Changing a nanobody against an archaeal SpoVT-AbrB domain-containing protein

The target is a SpoVT-AbrB domain-containing protein from Archaea: MTKCYLCEQGTLIRKKVPYSLYGVYVDDFDAEVCSQCGEEFFDEQTSQKITEKVKKKGLWGLSAKTKIGRVGSTLDIRFPKRLIQFLGLKKGGEVTVYPEDKKKIVIEI

The starting nanobody and first template, numbered sequentially rather than by an antibody scheme: QLQLVESGGGLVQAGGSMRLSCAASRNINFDFMGWHRQAPGKQRELVAKIDDGTINYADSVKGRFTISRDNTKNTVYLQMNSLKVEDTAVYYCAAKDYIPKLLYWGQGTQVTVSS

Backbone model:
């Protein structure tokens, strides 16, 4: 009986789970799932399979570091090219921007 | 693929101190980072974690160990003070990526505390 690696309260149960990234369904994969907190764990081989399928679906590398820039007396951030392509962002498009919390901002397209 | 590399382990006398480091191969926007250990003949156990800004310790190490991180260096630390022989174990760094939400483990670093 293996305890959950994160919460140490539940036991890990093997089952196949759906995996999605950025709202895109990728596939079902074998996982160990905590009976208490629901956290899902993938072994090294399965994680490699997930990575390969994520890459084939064009979802790899959509996160990127960028720096806050300045435009006049205000600040901006540049969208990475791959994020622009994935989201279909266009010049002049209107978005809604609001904080999710003190560390996260939401841009609704 | 994310790589986690532990360093700083070795031999130390009981009562001594040691600092472990875990360097991530890319940015460190993790929901979870922590240290686990596995002593001979025992199961791997959580030692310390930072989980969405909240720090927790196993009861056996409270007051003696301190977890911290430096986001500019993509590194997590475990400061271990007042070491005991029962702290002897292989120490593993773990991190759960915010995206794509996969859990990663380092290869481990041996800590041996002699009496």

Every structure and outcome here is computed, and none comes from a measurement.

Imagine a variant that differs from the template only by Lys96→Ser in CDR3. The lysine lies against target Glu39 and forms a salt bridge with it. How would affinity compare?

Result: Predicted affinity is lower, and the template stays. The variant cannot be placed reliably on the target, so the missing salt bridge is only a plausible cause.

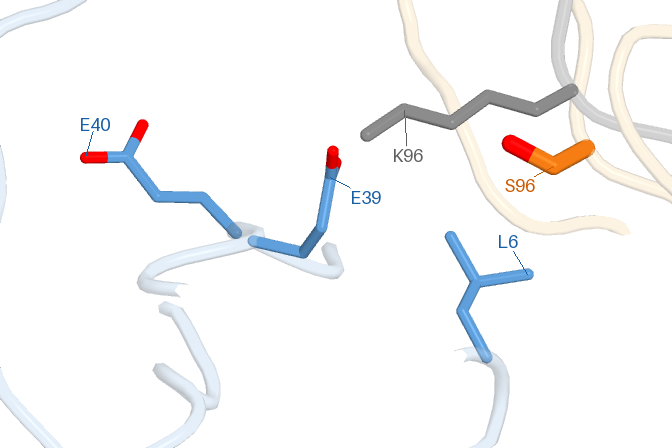
Lys96→Ser, with the old side chain gray, the new one orange, and target Leu6, Glu39 and Glu40 blue. Throughout, dashed lines are the polar contacts of just the one model drawn; a bond that most other predictions lack is treated as absent in the text.

Tyr98 in CDR3 rests against target Lys104. Is the Tyr98→Glu variant worth synthesizing for tighter binding?

Result: Probably not; predicted binding is about the same, and Tyr98 stays. The glutamate finds no lasting partner despite its opposite charge to that lysine, suggesting that the tyrosine's contact contributes little.

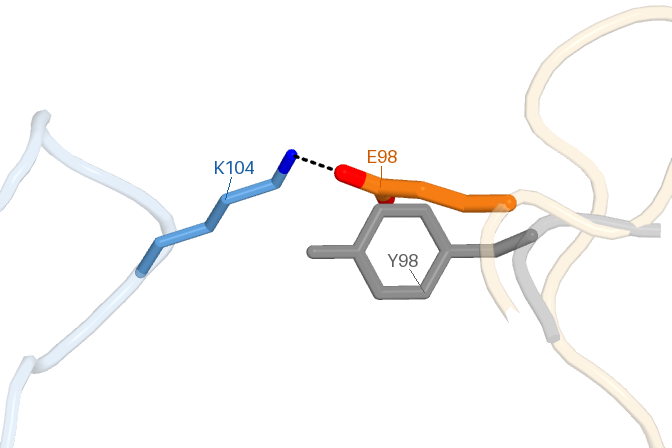
Tyr98→Glu beside target Lys104.

In CDR3, Lys101 has no consistent contact with the target, while Leu102 touches target Phe42. Should the combination of Lys101→Arg and Leu102→Tyr be avoided?

Result: No, it boosts predicted binding, and both changes enter the template. Arg101 lies against target Tyr19 and Phe42 and forms a salt bridge with target Glu40. Tyr102 meets target Asp43, Glu44 and Ser47, and binder Ile99 gains contact with target Trp60. Arginine's flat, charged end plausibly suits a site both aromatic and acidic, but this variant cannot divide the credit.

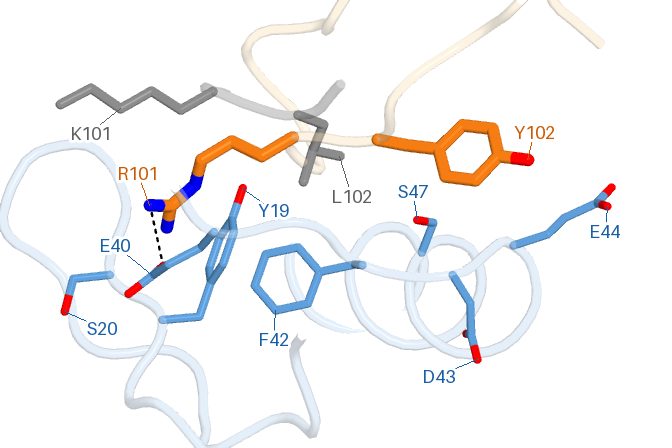
Lys101→Arg and Leu102→Tyr among target Tyr19, Glu40, Phe42, Asp43, Glu44 and Ser47.

Arg101 now sits among target Tyr19, Glu40 and Phe42. Would Arg101→Tyr improve, impair or maintain binding?

Result: It is predicted to impair binding greatly, so Arg101 stays. No dependable bound arrangement emerges. A neutral ring presumably cannot replace the charge pairing with target Glu40.

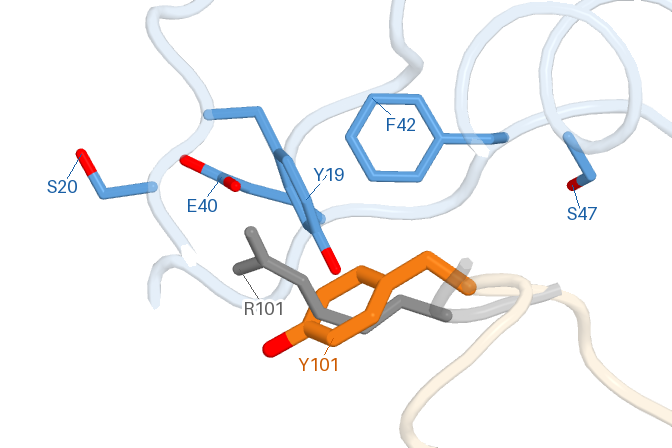
Arg101→Tyr with target Tyr19, Glu40 and Phe42.

Asp51 in CDR2 only grazes target Leu6. Is binding enhanced by Asp51→Lys?

Result: Yes, predicted binding is enhanced, and Lys51 joins the template. It settles against target Leu6 and forms a salt bridge with target Glu39, although binder Asp31 now lies near that same acid. The gain could reflect better packing, the new bridge, or removal of a negative charge beside an acidic patch.

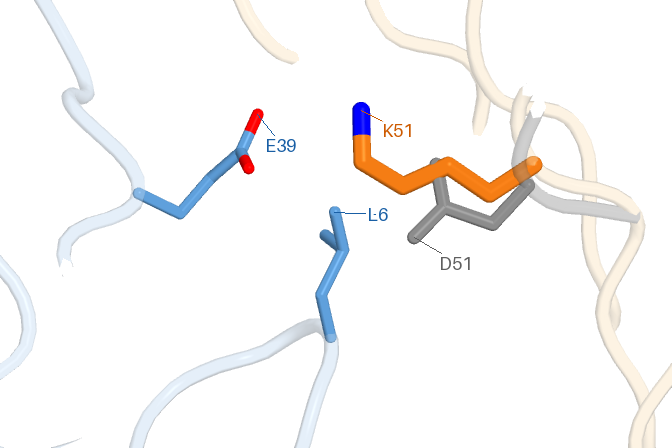
Asp51→Lys with target Leu6 and Glu39.

In this template, Lys96 touches target Glu39 and Phe41, with a salt bridge to the former and a hydrogen bond to the backbone of target Glu40. Is Lys96→Ala favourable or unfavourable?

Result: Strongly unfavourable in the prediction, so Lys96 stays. How the variant would sit is uncertain, but a methyl group can supply neither polar interaction, which probably explains the loss.

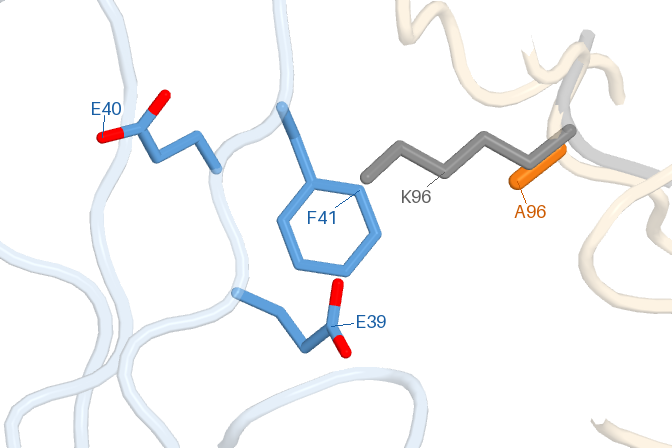
Lys96→Ala with target Glu39, Glu40 and Phe41.

Imagine changing only Pro100→Val in CDR3, where the proline leans on Ser47 and Ile50 in a target helix. How would affinity compare with the template's?

Result: Predicted affinity is higher, and Val100 is carried forward. It touches target Ser47 and hydrogen-bonds to it through its own backbone. The backbone of binder Ile99 now bonds to target Tyr19, and that of Arg101 to the backbone of target Phe42, while Tyr102 loses contact with target Ser47. Replacing proline frees a backbone NH and relaxes the loop, which may allow these bonds to form.

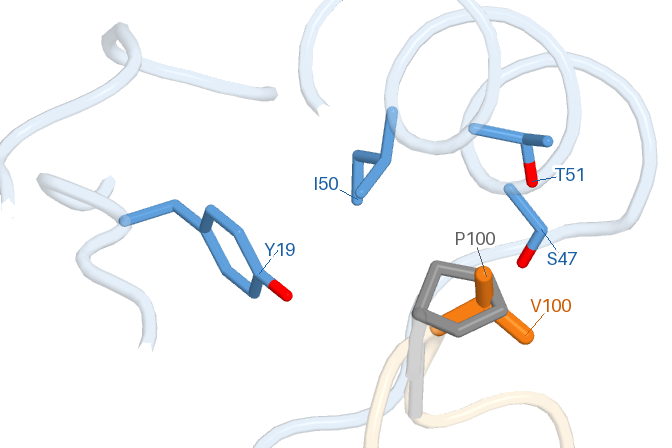
Pro100→Val with target Tyr19, Ser47, Ile50 and Thr51.

Val100 holds target Ser47, while Arg101 touches target Tyr19, Glu40 and Phe42. Is a variant with Val100→Glu and Arg101→Phe worth synthesizing?

Result: No, it is predicted to bind far worse, and neither change is kept. Glu100 retains the valine's contacts and adds a hydrogen bond to target Thr51. Phe101 preserves the packing and backbone bond but lacks the salt bridge to target Glu40. Losing a positive charge and adding a negative one probably suits this acidic surface poorly, though the two effects are not separated.

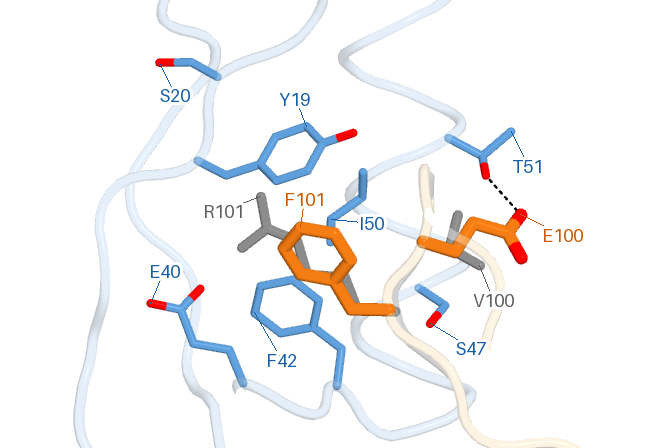
Val100→Glu and Arg101→Phe with target Tyr19, Glu40, Phe42, Ser47 and Thr51.

Arg101 pairs with target Glu40 and lies along target Tyr19 and Phe42. Should Arg101→Thr be avoided?

Result: Yes, predicted binding drops steeply, and the template stands. Threonine keeps the contact and backbone bond with target Phe42 but reaches neither target Tyr19 nor Glu40. Binder Tyr102 regains target Ser47. The backbone bond is apparently insufficient without arginine's length and charge.

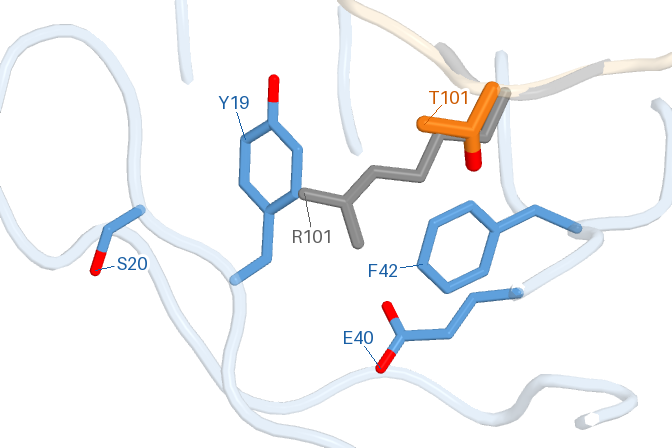
Arg101→Thr with target Tyr19, Ser20, Glu40 and Phe42.

Lys51 touches target Leu6 and pairs with target Glu39. Would Lys51→Arg improve, impair or maintain binding?

Result: It is expected to maintain binding, and Lys51 stays. Arginine makes the same contacts, so the two long, positive side chains seem interchangeable here.

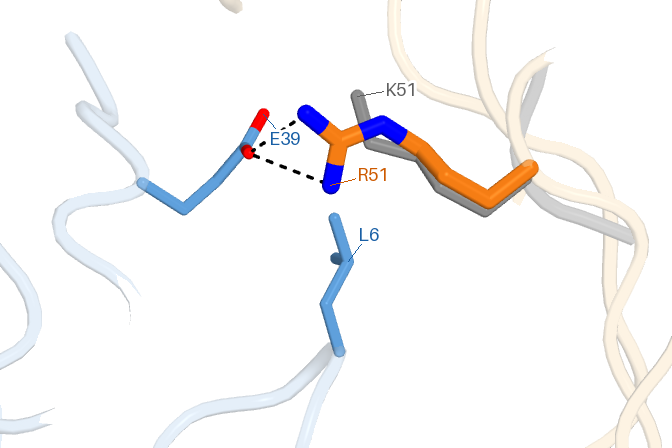
Lys51→Arg with target Leu6 and Glu39.

Lys96 engages target Glu39, Phe41 and the Glu40 backbone. Is binding enhanced by Lys96→Arg?

Result: No, computed binding is essentially unaltered, and Lys96 stays. Arginine preserves the salt bridge, the hydrogen bond and the contact with target Phe41, which probably explains the tolerance. Binder Lys49 gains packing against target Leu6, Val100 reaches target Ile50, and Asp31 no longer lies near target Glu39, all without a net benefit.

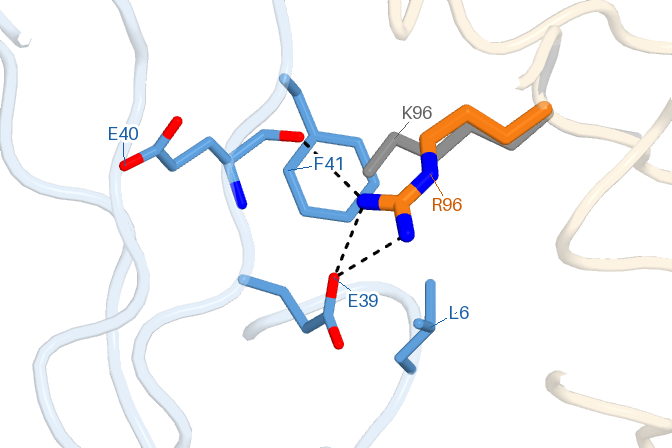
Lys96→Arg with target Leu6, Glu39, Glu40 and Phe41.

Lys96 grips the target strand from Glu39 to Phe41, and Tyr102 touches target Asp43 and Glu44. Is Lys96→Tyr together with Tyr102→Leu favourable or unfavourable?

Result: Unfavourable for predicted binding, so neither is kept. Tyr96 touches target Leu6, Glu39 and Phe41, with a hydrogen bond replacing the salt bridge, and Leu102 meets target Phe42 and Ser47. The binder shifts: Lys49 pairs with target Glu8 and Ile99 reaches target Tyr22 and Ser63, while framework His36 and Leu46 lose hydrogen bonds to target Tyr5 and Glu8. The lost charge at 96 is a likely cause, but the second change and the shift may contribute.

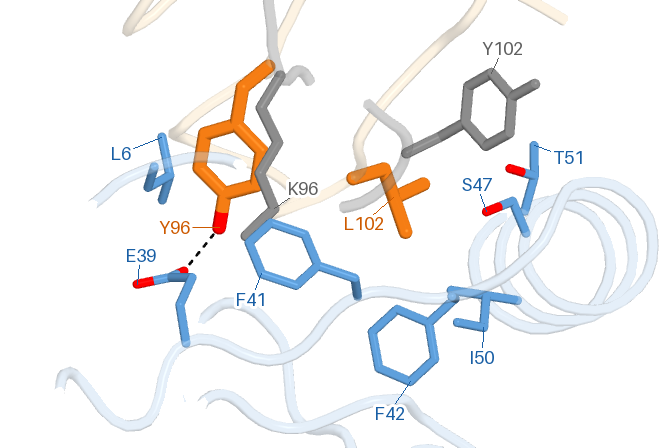
Lys96→Tyr and Tyr102→Leu with target Leu6, Glu39, Phe41, Phe42 and Ser47.

Imagine a variant differing only by Phe32→Tyr in CDR1, where the ring rests on target Leu6. How would its affinity compare?

Result: Predicted affinity is comparable, and Phe32 stays. Tyrosine keeps the contact, suggesting that the shared ring does the work. Binder Leu103 also reaches target Leu6, while His36 loses its bond to the backbone of target Tyr5.

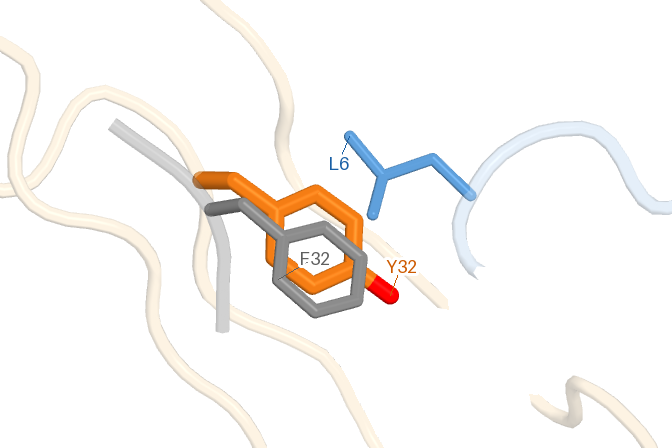
Phe32→Tyr beside target Leu6.

Tyr102 lies against target Asp43 and Glu44. Is the Tyr102→Ile variant worth synthesizing for tighter binding?

Result: Probably not; modelled binding looks unchanged, and Tyr102 stays. Isoleucine instead meets target Ser47 and Ile50 as the binder shifts. Ile99 reaches target Tyr22, and Val100 and Arg101 gain hydrogen bonds to target Tyr19 and Ser20, respectively, while Lys96 loses packing against target Glu39 and Phe41. Gains and losses may roughly cancel.

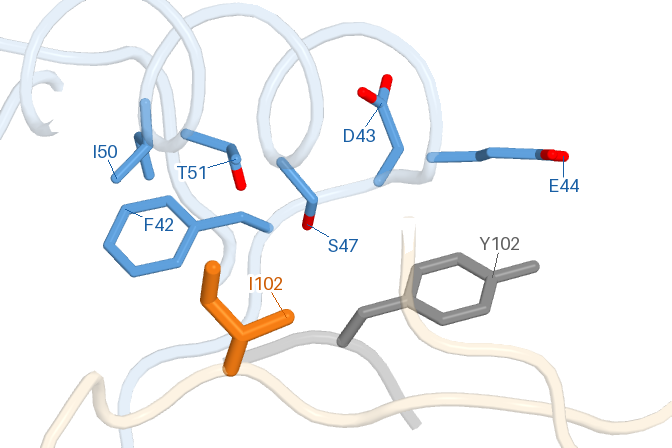
Tyr102→Ile with target Asp43, Glu44, Ser47 and Ile50.

Lys96 bonds to target Glu39 and the Glu40 backbone, while Leu103 in CDR3 touches target Tyr5 and Phe41. Should Lys96→Val with Leu103→Val be avoided?

Result: Yes, predicted binding falls sharply, and neither is kept. Val103 retains both partners, but Val96 touches only target Phe41. Arg101 turns to target Glu39 and the Glu40 backbone, giving up its original salt bridge and its contact with target Tyr19, and Val100 gains target Ile50. The loss of polar bonds at 96 probably matters most, although the change at 103 is not tested alone.

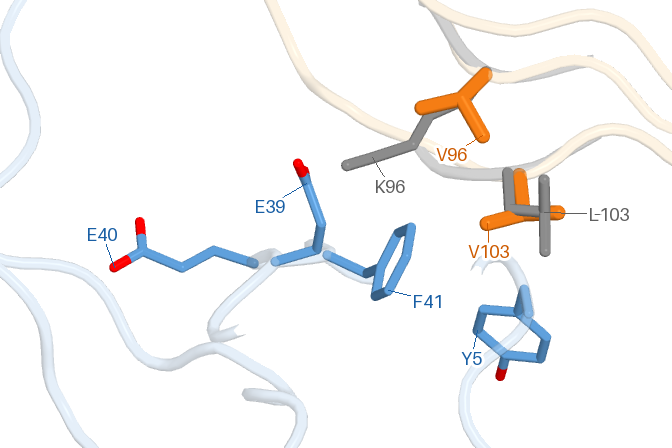
Lys96→Val and Leu103→Val with target Tyr5, Glu39, Glu40 and Phe41.

In the current template, Lys96 contacts target Glu39, Glu40 and Phe41. Would Lys96→Ser improve, impair or maintain binding in this setting?

Result: It is predicted to impair binding severely, so Lys96 stays. Serine makes no persistent contact, and Leu103 loses target Phe41, though Lys49 gains packing against target Leu6. A short, neutral side chain seems unable to stand in for lysine, even when polar.

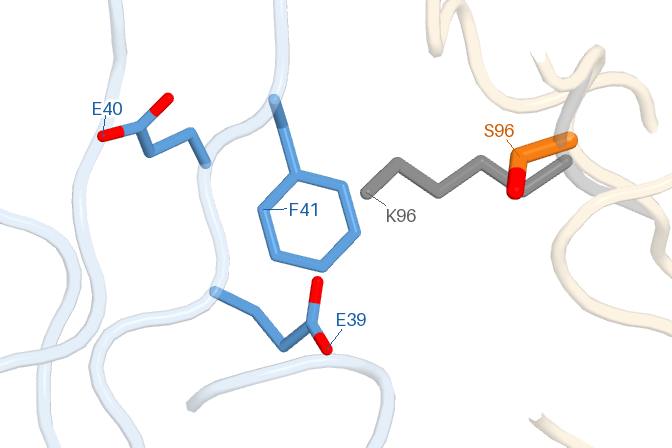
Lys96→Ser with target Glu39, Glu40 and Phe41.

Lys51 rests on target Leu6 and forms a salt bridge with target Glu39. Is binding enhanced by Lys51→Phe?

Result: No, predicted binding is essentially unaltered, and Lys51 stays. Phenylalanine keeps the contact with target Leu6 without a salt bridge. The earlier gain here may therefore owe more to packing or to removing aspartate, unless the ring's hydrophobic contact makes up for the bridge.

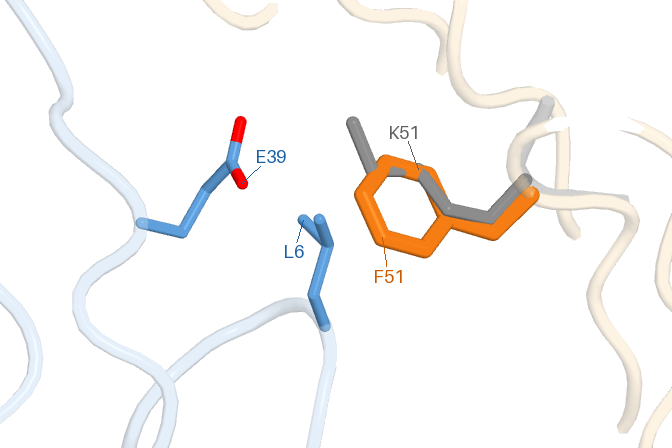
Lys51→Phe with target Leu6 and Glu39.

The best design carries Asp51→Lys, Pro100→Val, Lys101→Arg and Leu102→Tyr. It is predicted to bind far better than the start, with a confidently modelled interface.

Its sequence: QLQLVESGGGLVQAGGSMRLSCAASRNINFDFMGWHRQAPGKQRELVAKIKDGTINYADSVKGRFTISRDNTKNTVYLQMNSLKVEDTAVYYCAAKDYIVRYLYWGQGTQVTVSS

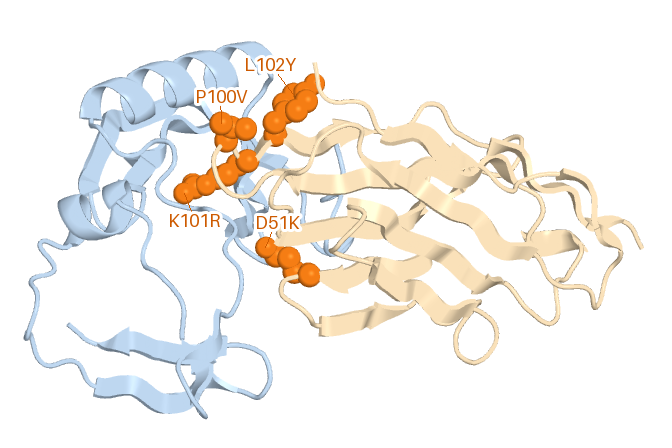
The whole final complex, with the target pale blue, the binder pale orange and the side chains that differ from the start as orange spheres.

The predictions favour two long, positive CDR3 side chains facing the target's acidic strand: lysine or arginine at 96 for target Glu39, and arginine at 101 for target Glu40 and the rings of target Tyr19 and Phe42. They prefer valine to proline at 100, apparently for the backbone hydrogen bonds it permits. At 51, lysine, arginine and phenylalanine all reach target Leu6 and serve about equally.

Binder Phe32, Leu103 and Trp105 add hydrophobic contacts around target Tyr5, Leu6 and Phe41, and the predictions tolerate tyrosine at 32, glutamate at 98 and isoleucine at 102. They argue against aspartate at 51, proline at 100 and, above all, uncharged replacements at 96 or 101, whether small or aromatic.